# Designing an antibody Fv against an archaeal glutamate synthase domain

The starting design is an antibody Fv modelled against a glutamate synthase alpha subunit C-terminal domain-containing protein from a Candidatus Bathyarchaeota archaeon. All structures and outcomes here come from prediction, not from the bench.

Target sequence: MQKNAGNRLGASMTGGKIIVSGVVDELMPTFTVDAMKKKTKVDDTFKAEGPFYVFLGDLAENGNGKLFISKANNPQLTKYDKFL

Starting design: VH: QVQLTESGPGLVAPSQSLSITCTVSGFSLTSYMVHWVRQPPGKGLEWLVVILPKGKGIYNSALKSRLSISKDNSKSQVFLKMNSLQTDDTAMYYCARGEVMDYWGQGTTLTVSS VL: DIELTQSPATLSVTPGDSVSLSCRASQSVYKYLHWYQQKSHESPRLLIKYANKLESGIPSRFSGSGSGTDFTLSINSVETEDFGMYFCQQDLAKNDTFGGGTKLEIK

Backbone model:
């Protein structure tokens, strides 16, 4: 789980999960919005509180990894509400 | 190489319907969204609609009651239908690829006249 | 809808001049502001995406800046092939909108 993320978040990602509870500077165009989730599992004992935008990628790598990005800390991502 | 090509009837009478086709090559309609944008003669650009890779259309709310978008992924074709044409629908009609419109067709002219 | 106001409507310049074209949004569009060039009898061409990202194949004399509501397209040392129309576009809202355009013409 990351607090903030700069450029190239999830670059070359083929699977797995990255959770960003802080601010994201840039989202790569090779990620596509998949869902909105209230919580996500961090480990067996802890769930991170959302809501989160969930992005699928890296599509350039045919990946199915998921990025969970805090909605509250990234108001610019409301652009993706129309695609949900 | 990425190409988009619009085709349509050219001239249509008022109150009739428009059907225009965007034929694409060099990319898959299952991977990229496609927009329709029009430009009246001597005027600016007006966004009409986008069709998403999974087939959902998102319409300009001012025109939604008159517009319908669909596609045939296997034929690499996107179809725009516009009902109840009026003379102010006269314009160049473009299709364009991608979330940010990085490739555009050359456009097809529609004239609505009696 | 989000209105985009471009100014000036027309810029008359001599090749070699450097210019700035303005686009103002009626509300914040964050970085979701893109610039297009349209020459006479041609389709629009993407120049700048996400306010400041130069599209592949576009000459480096073009640059974009701004965020939120105030955006600028800059052309350093205008060349003769640069004359034409320039449009800004936002895709934050459900309805994509374009600015009214700025005509760059030879003085």
């Amino acid at each position: 789980m990351q607090k903030n993320a700069g450029n190239r978040l999830g670059a070359s990602m083929t699977g797995g999960k990255i959770i960003v509870s802080g601010v994201v500077d840039e989202l790569m165009p090779t990620f596509t919005v998949d869902a909105m989730k209230k919580k996500t599992k961090v480990d067996d004992t802890f769930k991170a509180e959302g809501p989160f935008y969930v992005f699928l990628g890296d599509l350039a790598e045919n990946g199915n990894g998921k990025l969970f990005i805090s909605k509250a800390n990234n108001p610019q991502l409301t652009k993706y509400d129309k695609f949900l | 190489q990425v190409q988009l090509t619009e085709s349509g009837p050219g001239l249509v009478a008022p109150s009739q319907s428009l059907s225009i086709t965007c034929t694409v090559s060099g990319f898959s309609l299952t991977s990229y969204m496609v927009h329709w944008v029009r430009q009246p003669p001597g005027k600016g650009l007006e966004w009409l609609v986008v069709i998403l890779p999974k087939g959902k259309g998102i319409y300009n709310s001012a025109l939604k009651s008159r517009l319908s978008i669909s596609k045939d992924n296997s034929k690499s074709q996107v179809f725009l239908k516009m009902n109840s044409l009026q003379t102010d629908d006269t314009a160049m009609y473009y299709c364009a690829r991608g979330e940010v419109m990085d490739y555009w067709g050359q456009g097809t002219t529609l004239t609505v006249s009696s | 809808d989000i209105e985009l106001t471009q100014s000036p409507a027309t810029l008359s310049v001599t090749p070699g001049d450097s210019v700035s074209l303005s686009c103002r949004a009626s509300q914040s569009v964050y970085k979701y502001l893109h610039w297009y060039q349209q020459k006479s009898h041609e389709s629009p061409r993407l120049l700048i995406k996400y306010a400041n990202k130069l599209e592949s194949g576009i000459p480096s004399r073009f640059s974009g800046s701004g965020s939120g509501t105030d955006f600028t397209l800059s052309i350093n040392s205008v060349e003769t092939e640069d004359f034409g129309m320039y449009f800004c576009q936002q895709d934050l809202a459900k309805n994509d909108t374009f600015g009214g355009g700025t005509k760059l013409e030879i003085k």

Binder residues are marked HC (heavy chain) or LC (light chain) and numbered sequentially along each chain, not by an antibody scheme.

The Fv sits mainly on the target's helical stretch from Q76 to F83. HC E99 and LC D91 form salt bridges with target K79, and LC D96 pairs with target K82. HC M33, L52 and I58 surround target F83, LC Y30 and Y32 lie against target Q76, and LC K53 reaches target E26.

## LC Y32->L

This CDR-L1 replacement is predicted to improve binding, and the design becomes the current lead. Leucine gives up tyrosine's hydrogen bond to the target Q76 backbone but still rests against Q76 and K79. Several contacts disappear elsewhere, while HC S31 and Y32 pick up target L59 and P29. The smaller side chain may let the Fv settle differently.

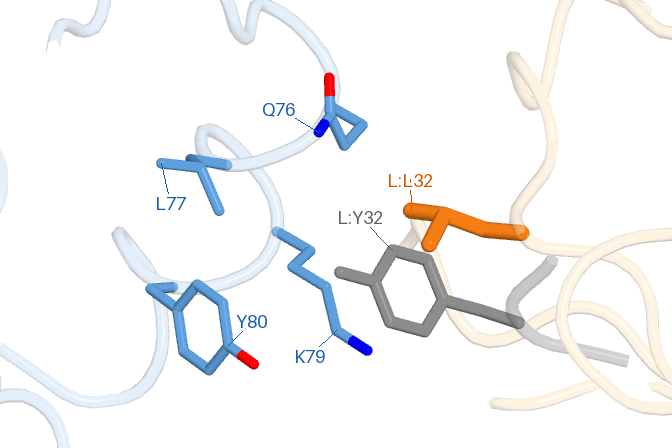
LC Y32->L beside target Q76, L77, K79 and Y80, with the old side chain gray, the new one orange and target residues blue. Only one of the repeated predictions is pictured each time, with dashes for its possible hydrogen bonds; the discussion ignores those that don't recur across predictions.

## LC D91->N and LC A93->Q

Predicted binding is much weaker with these CDR-L3 replacements, so the current lead stands. Asparagine loses aspartate's salt bridge to target K79 and its backbone hydrogen bond to K82, while LC Q93 keeps its own backbone bond to K82. The missing negative charge is the likelier cause, though neither change is tested alone.

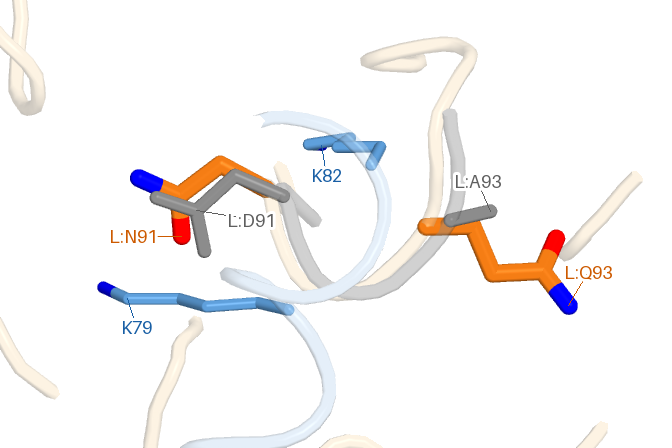
LC D91->N and LC A93->Q near target K79 and K82.

## LC Y30->T

Predicted affinity decreases, and this CDR-L1 replacement is dropped. The tyrosine covers target P75 and Q76, whereas threonine only grazes Q76. Aromatic rings stack well on proline, and threonine is probably too short to substitute. New polar contacts from LC K53 to target D25 and E26 do not compensate.

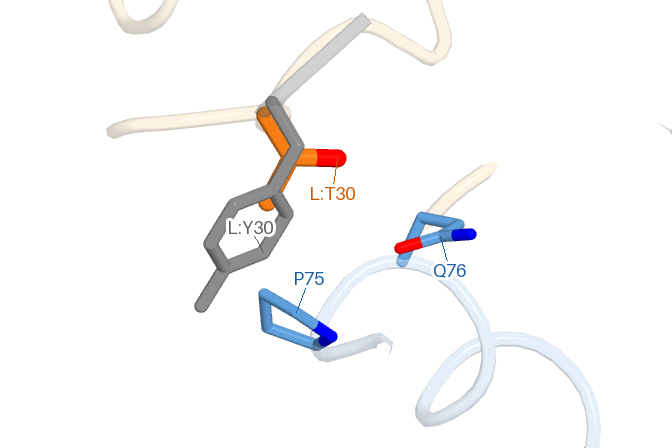
LC Y30->T next to target P75 and Q76.

## HC K54->R and LC A93->G

Together these are predicted to boost binding, and both enter the current lead. In CDR-H2, arginine keeps lysine's salt bridge to target D34 and adds a hydrogen bond to the V33 backbone. Its guanidinium group offers several donors, which suits an acid beside exposed backbone. LC G93 retains the backbone bond to target K82, and the credit cannot be divided.

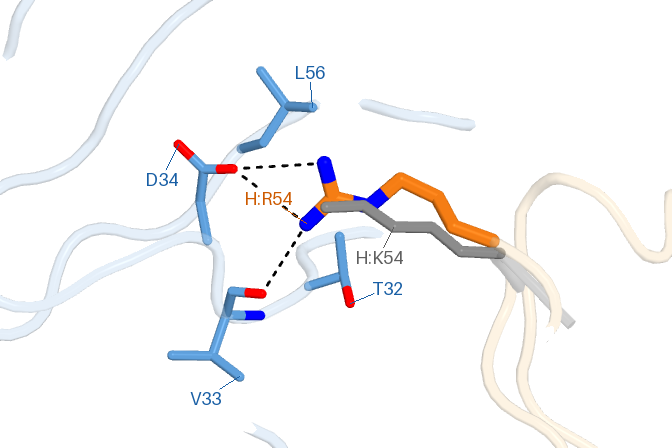
HC K54->R among target T32, V33, D34 and L56.

## HC S31->N and HC Y32->F

This CDR-H1 design is inferior by the score and is set aside. Serine hydrogen-bonds to the backbone of target L59 and A60, while asparagine merely leans on L59. HC R54 also loses its bond to target V33. Phenylalanine covers target P29 and T30 as tyrosine does, so suspicion falls mainly on HC N31.

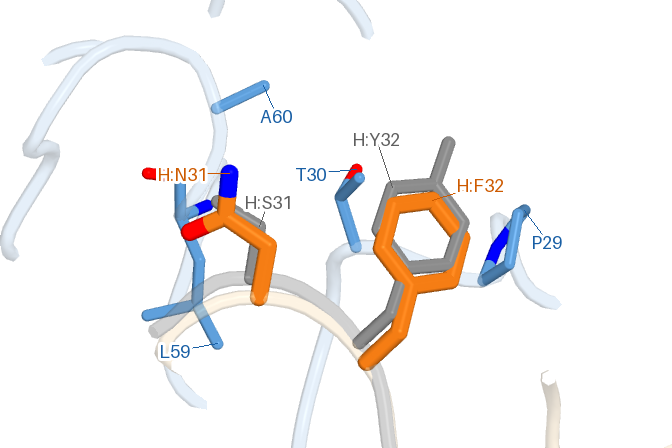
HC S31->N and HC Y32->F facing target P29, T30, L59 and A60.

## HC Y32->T and LC D91->R

Predicted affinity decreases sharply, and neither replacement is kept. No reliable pose emerges, so the new contacts are unknown. Threonine removes the ring lying on target P29 and T30, and arginine puts a positive charge where aspartate pairs with target K79. Repulsion from K79 and K82 is plausible, but either change could contribute.

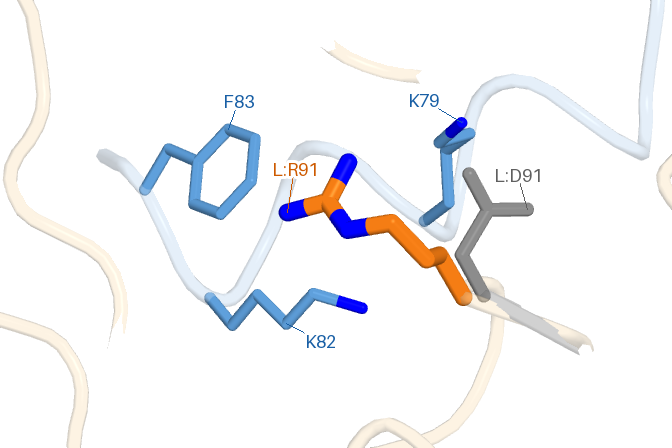
LC D91->R, laid onto the earlier design's pose, near target K79, K82 and F83.

## HC S31->F

On its own, this replacement is predicted to diminish binding, leaving the current lead in place. Phenylalanine touches target L59 but has no hydroxyl for the backbone bonds to L59 and A60. HC P53 loses target L59, and HC R54 loses its V33 bond. As with asparagine, a larger side chain seems to fit this loop less well than serine.

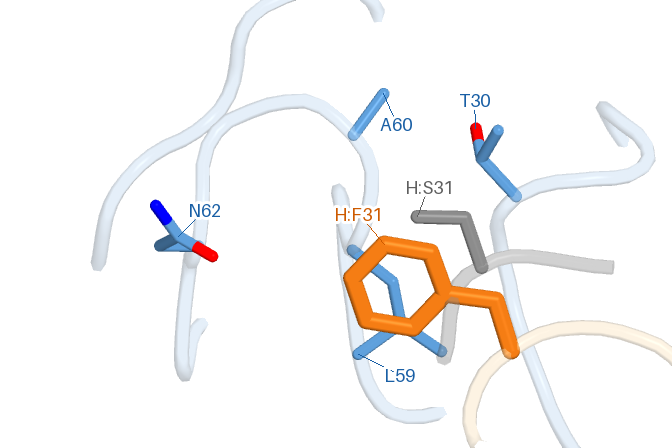
HC S31->F beside target T30, L59, A60 and N62.

## HC L52->Y and LC L32->Y

Predicted binding is far weaker, so both leucines stay. They contact target F83 (HC L52) and Q76 and K79 (LC L32), but the double tyrosine design cannot be placed with confidence. Restoring LC Y32 undoes an earlier gain, yet the starting design docks with it. That suggests HC Y52 may also crowd the space around target F83.

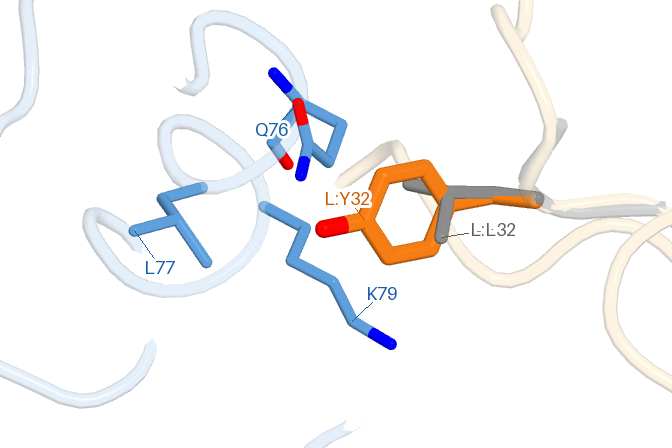
LC L32->Y, laid onto the earlier design's pose, by target Q76, L77 and K79.

## HC P53->K and LC G93->A

The pair is predicted to impair binding severely and is discarded. In CDR-H2, lysine trades proline's contact with target L59 for contact with target T32 and backbone hydrogen bonds to target P29 and F31. Meanwhile, HC S31 stops resting on L59 and HC R54 loses its V33 bond. LC A93 keeps its bond to target K82 and appears in earlier leads, so losing proline's loop-shaping rigidity may matter more.

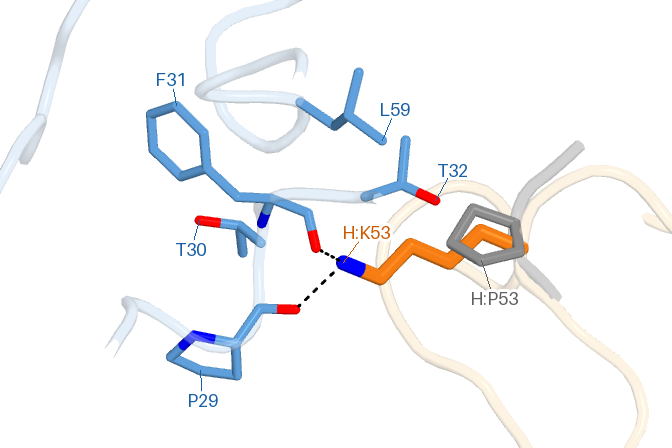
HC P53->K among target P29, T30, F31, T32 and L59.

## HC R54->V and LC D96->F

Predicted affinity is essentially unchanged, and the current lead is retained. Valine abandons arginine's bonds to target V33 and D34. In CDR-L3, phenylalanine lies against target K82 and F83, where the lead's aspartate only brushes K82, and HC M33 regains F83. A polar loss and a nonpolar gain may be cancelling out.

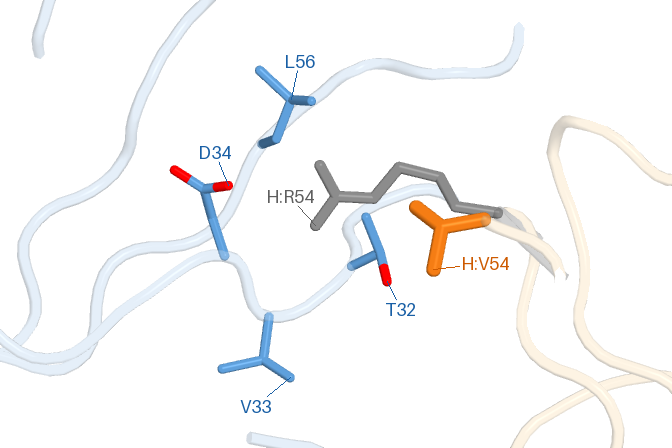
HC R54->V opposite target T32, V33, D34 and L56.

## HC Y32->N and LC K53->H

Here predicted binding is weaker, and the design goes no further. Asparagine makes no lasting contact where tyrosine covers target P29 and T30. In CDR-L2, the mostly neutral histidine hydrogen-bonds to target E26 but gives up lysine's salt bridge to D25. HC S31 and R54 each lose a bond to the target backbone too, so the blame could be shared.

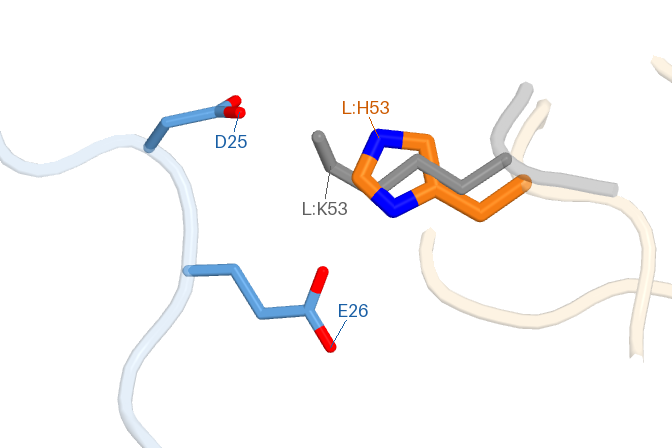
LC K53->H near target D25 and E26.

## HC L52->V

The design is about level by the score and is not adopted. Valine contacts target F83 just as leucine does, and HC I58 adds a contact with target K82. Either aliphatic side chain appears adequate beside the phenyl ring.

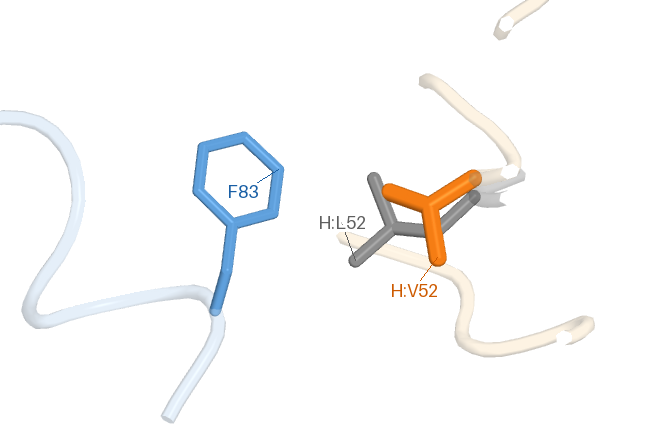
HC L52->V against target F83.

## HC P53->Y and LC L92->P

Predicted affinity decreases steeply, so the current lead holds. The model finds no trustworthy arrangement. In the lead, HC P53 rests on target L59, while LC L92 touches target K79 and bonds to K82 through its backbone. Removing one proline and introducing another could reshape both CDR-H2 and CDR-L3.

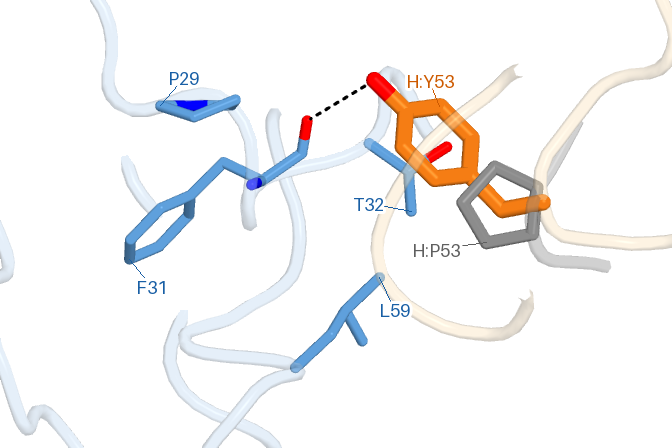
HC P53->Y near target P29, F31, T32 and L59.

## LC D91->T and LC L92->T

These replacements are predicted to diminish binding greatly and are rejected. Without a dependable pose, the threonines' contacts cannot be read. They remove both the acid that pairs with target K79 and the leucine against it. This fits a need for negative charge at LC 91, although that position is again not changed alone.

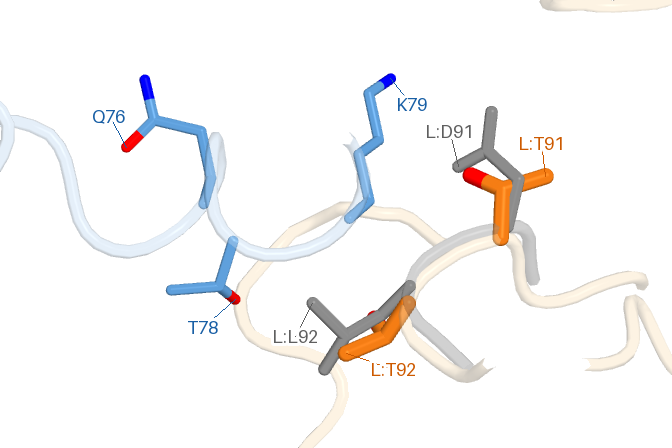
LC D91->T and LC L92->T by target Q76, T78 and K79.

## HC G57->A and HC I58->W

Predicted binding is stronger, and this CDR-H2 design becomes the current lead. Isoleucine contacts only target F83, whereas tryptophan's broad ring spans K82 and F83. HC V50, P53 and R54 gain contacts with target F83, T32 and L56 respectively, though HC K56, LC D91 and LC L92 each lose one. HC 57 stays off the target as either residue, making tryptophan the likelier contributor, but alanine could help by stiffening the loop.

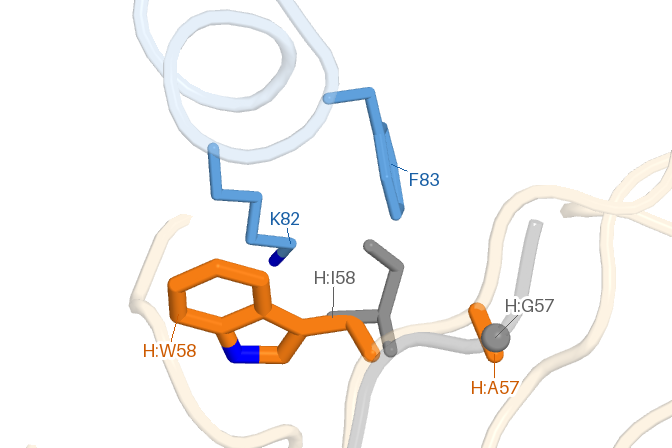
HC I58->W and HC G57->A near target K82 and F83.

## HC T30->I and HC Y32->D

This CDR-H1 design is predicted to impair binding and is not carried forward. Isoleucine, like threonine, hardly reaches target L59. Aspartate only skims target P29, where tyrosine covers both P29 and target T30, and HC S31 loses its bond to L59. A short, charged side chain is probably a poor match for this patch.

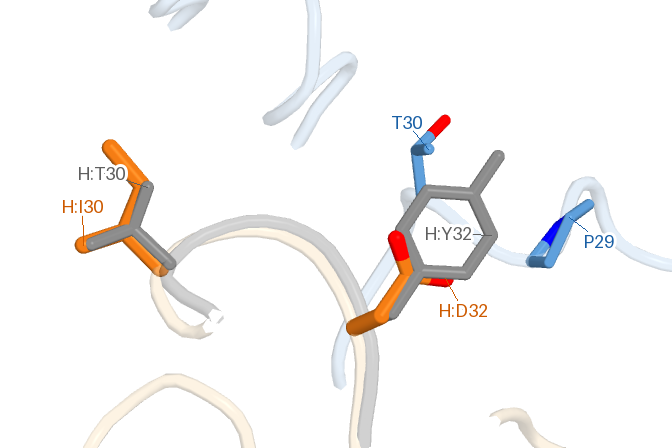
HC T30->I and HC Y32->D facing target P29 and T30.

## The final design

The best design carries HC K54->R, HC G57->A, HC I58->W, LC Y32->L and LC A93->G. Its predicted binding is far stronger than the starting design's, and its interface is modelled with confidence.

Final sequence: VH: QVQLTESGPGLVAPSQSLSITCTVSGFSLTSYMVHWVRQPPGKGLEWLVVILPRGKAWYNSALKSRLSISKDNSKSQVFLKMNSLQTDDTAMYYCARGEVMDYWGQGTTLTVSS VL: DIELTQSPATLSVTPGDSVSLSCRASQSVYKLLHWYQQKSHESPRLLIKYANKLESGIPSRFSGSGSGTDFTLSINSVETEDFGMYFCQQDLGKNDTFGGGTKLEIK

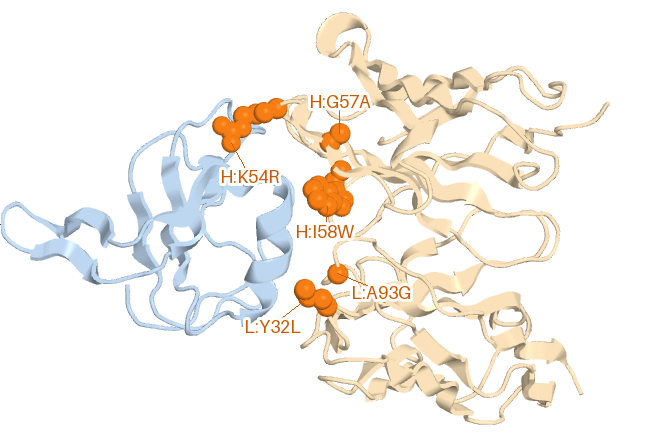
The whole final complex, with the target pale blue, the binder pale orange and side chains that differ from the start as orange spheres.

## What this target wants from a binder

On the helical stretch, the predictions favor acids at LC D91 and HC E99 for target K79, with CDR-L3 backbone bonding to K82. They favor a broad aromatic at HC 58 across target K82 and F83, and leucine or valine at HC 52. Around target P75 and Q76, they prefer tyrosine at LC 30 and leucine at LC 32.

On the neighboring loops and strands, they favor serine at HC 31 and proline at HC 53 by target L59, plus an aromatic at HC 32 over target P29 and T30. The target's acids meet basic side chains: HC R54 for D34, and LC K49 and K53 for E26 and D25.

The predictions argue against enlarging HC S31 or swapping LC Y30 for a short residue. They also disfavor replacing LC D91 or HC P53, or putting small polar residues at HC 32, though those lessons rest on paired replacements.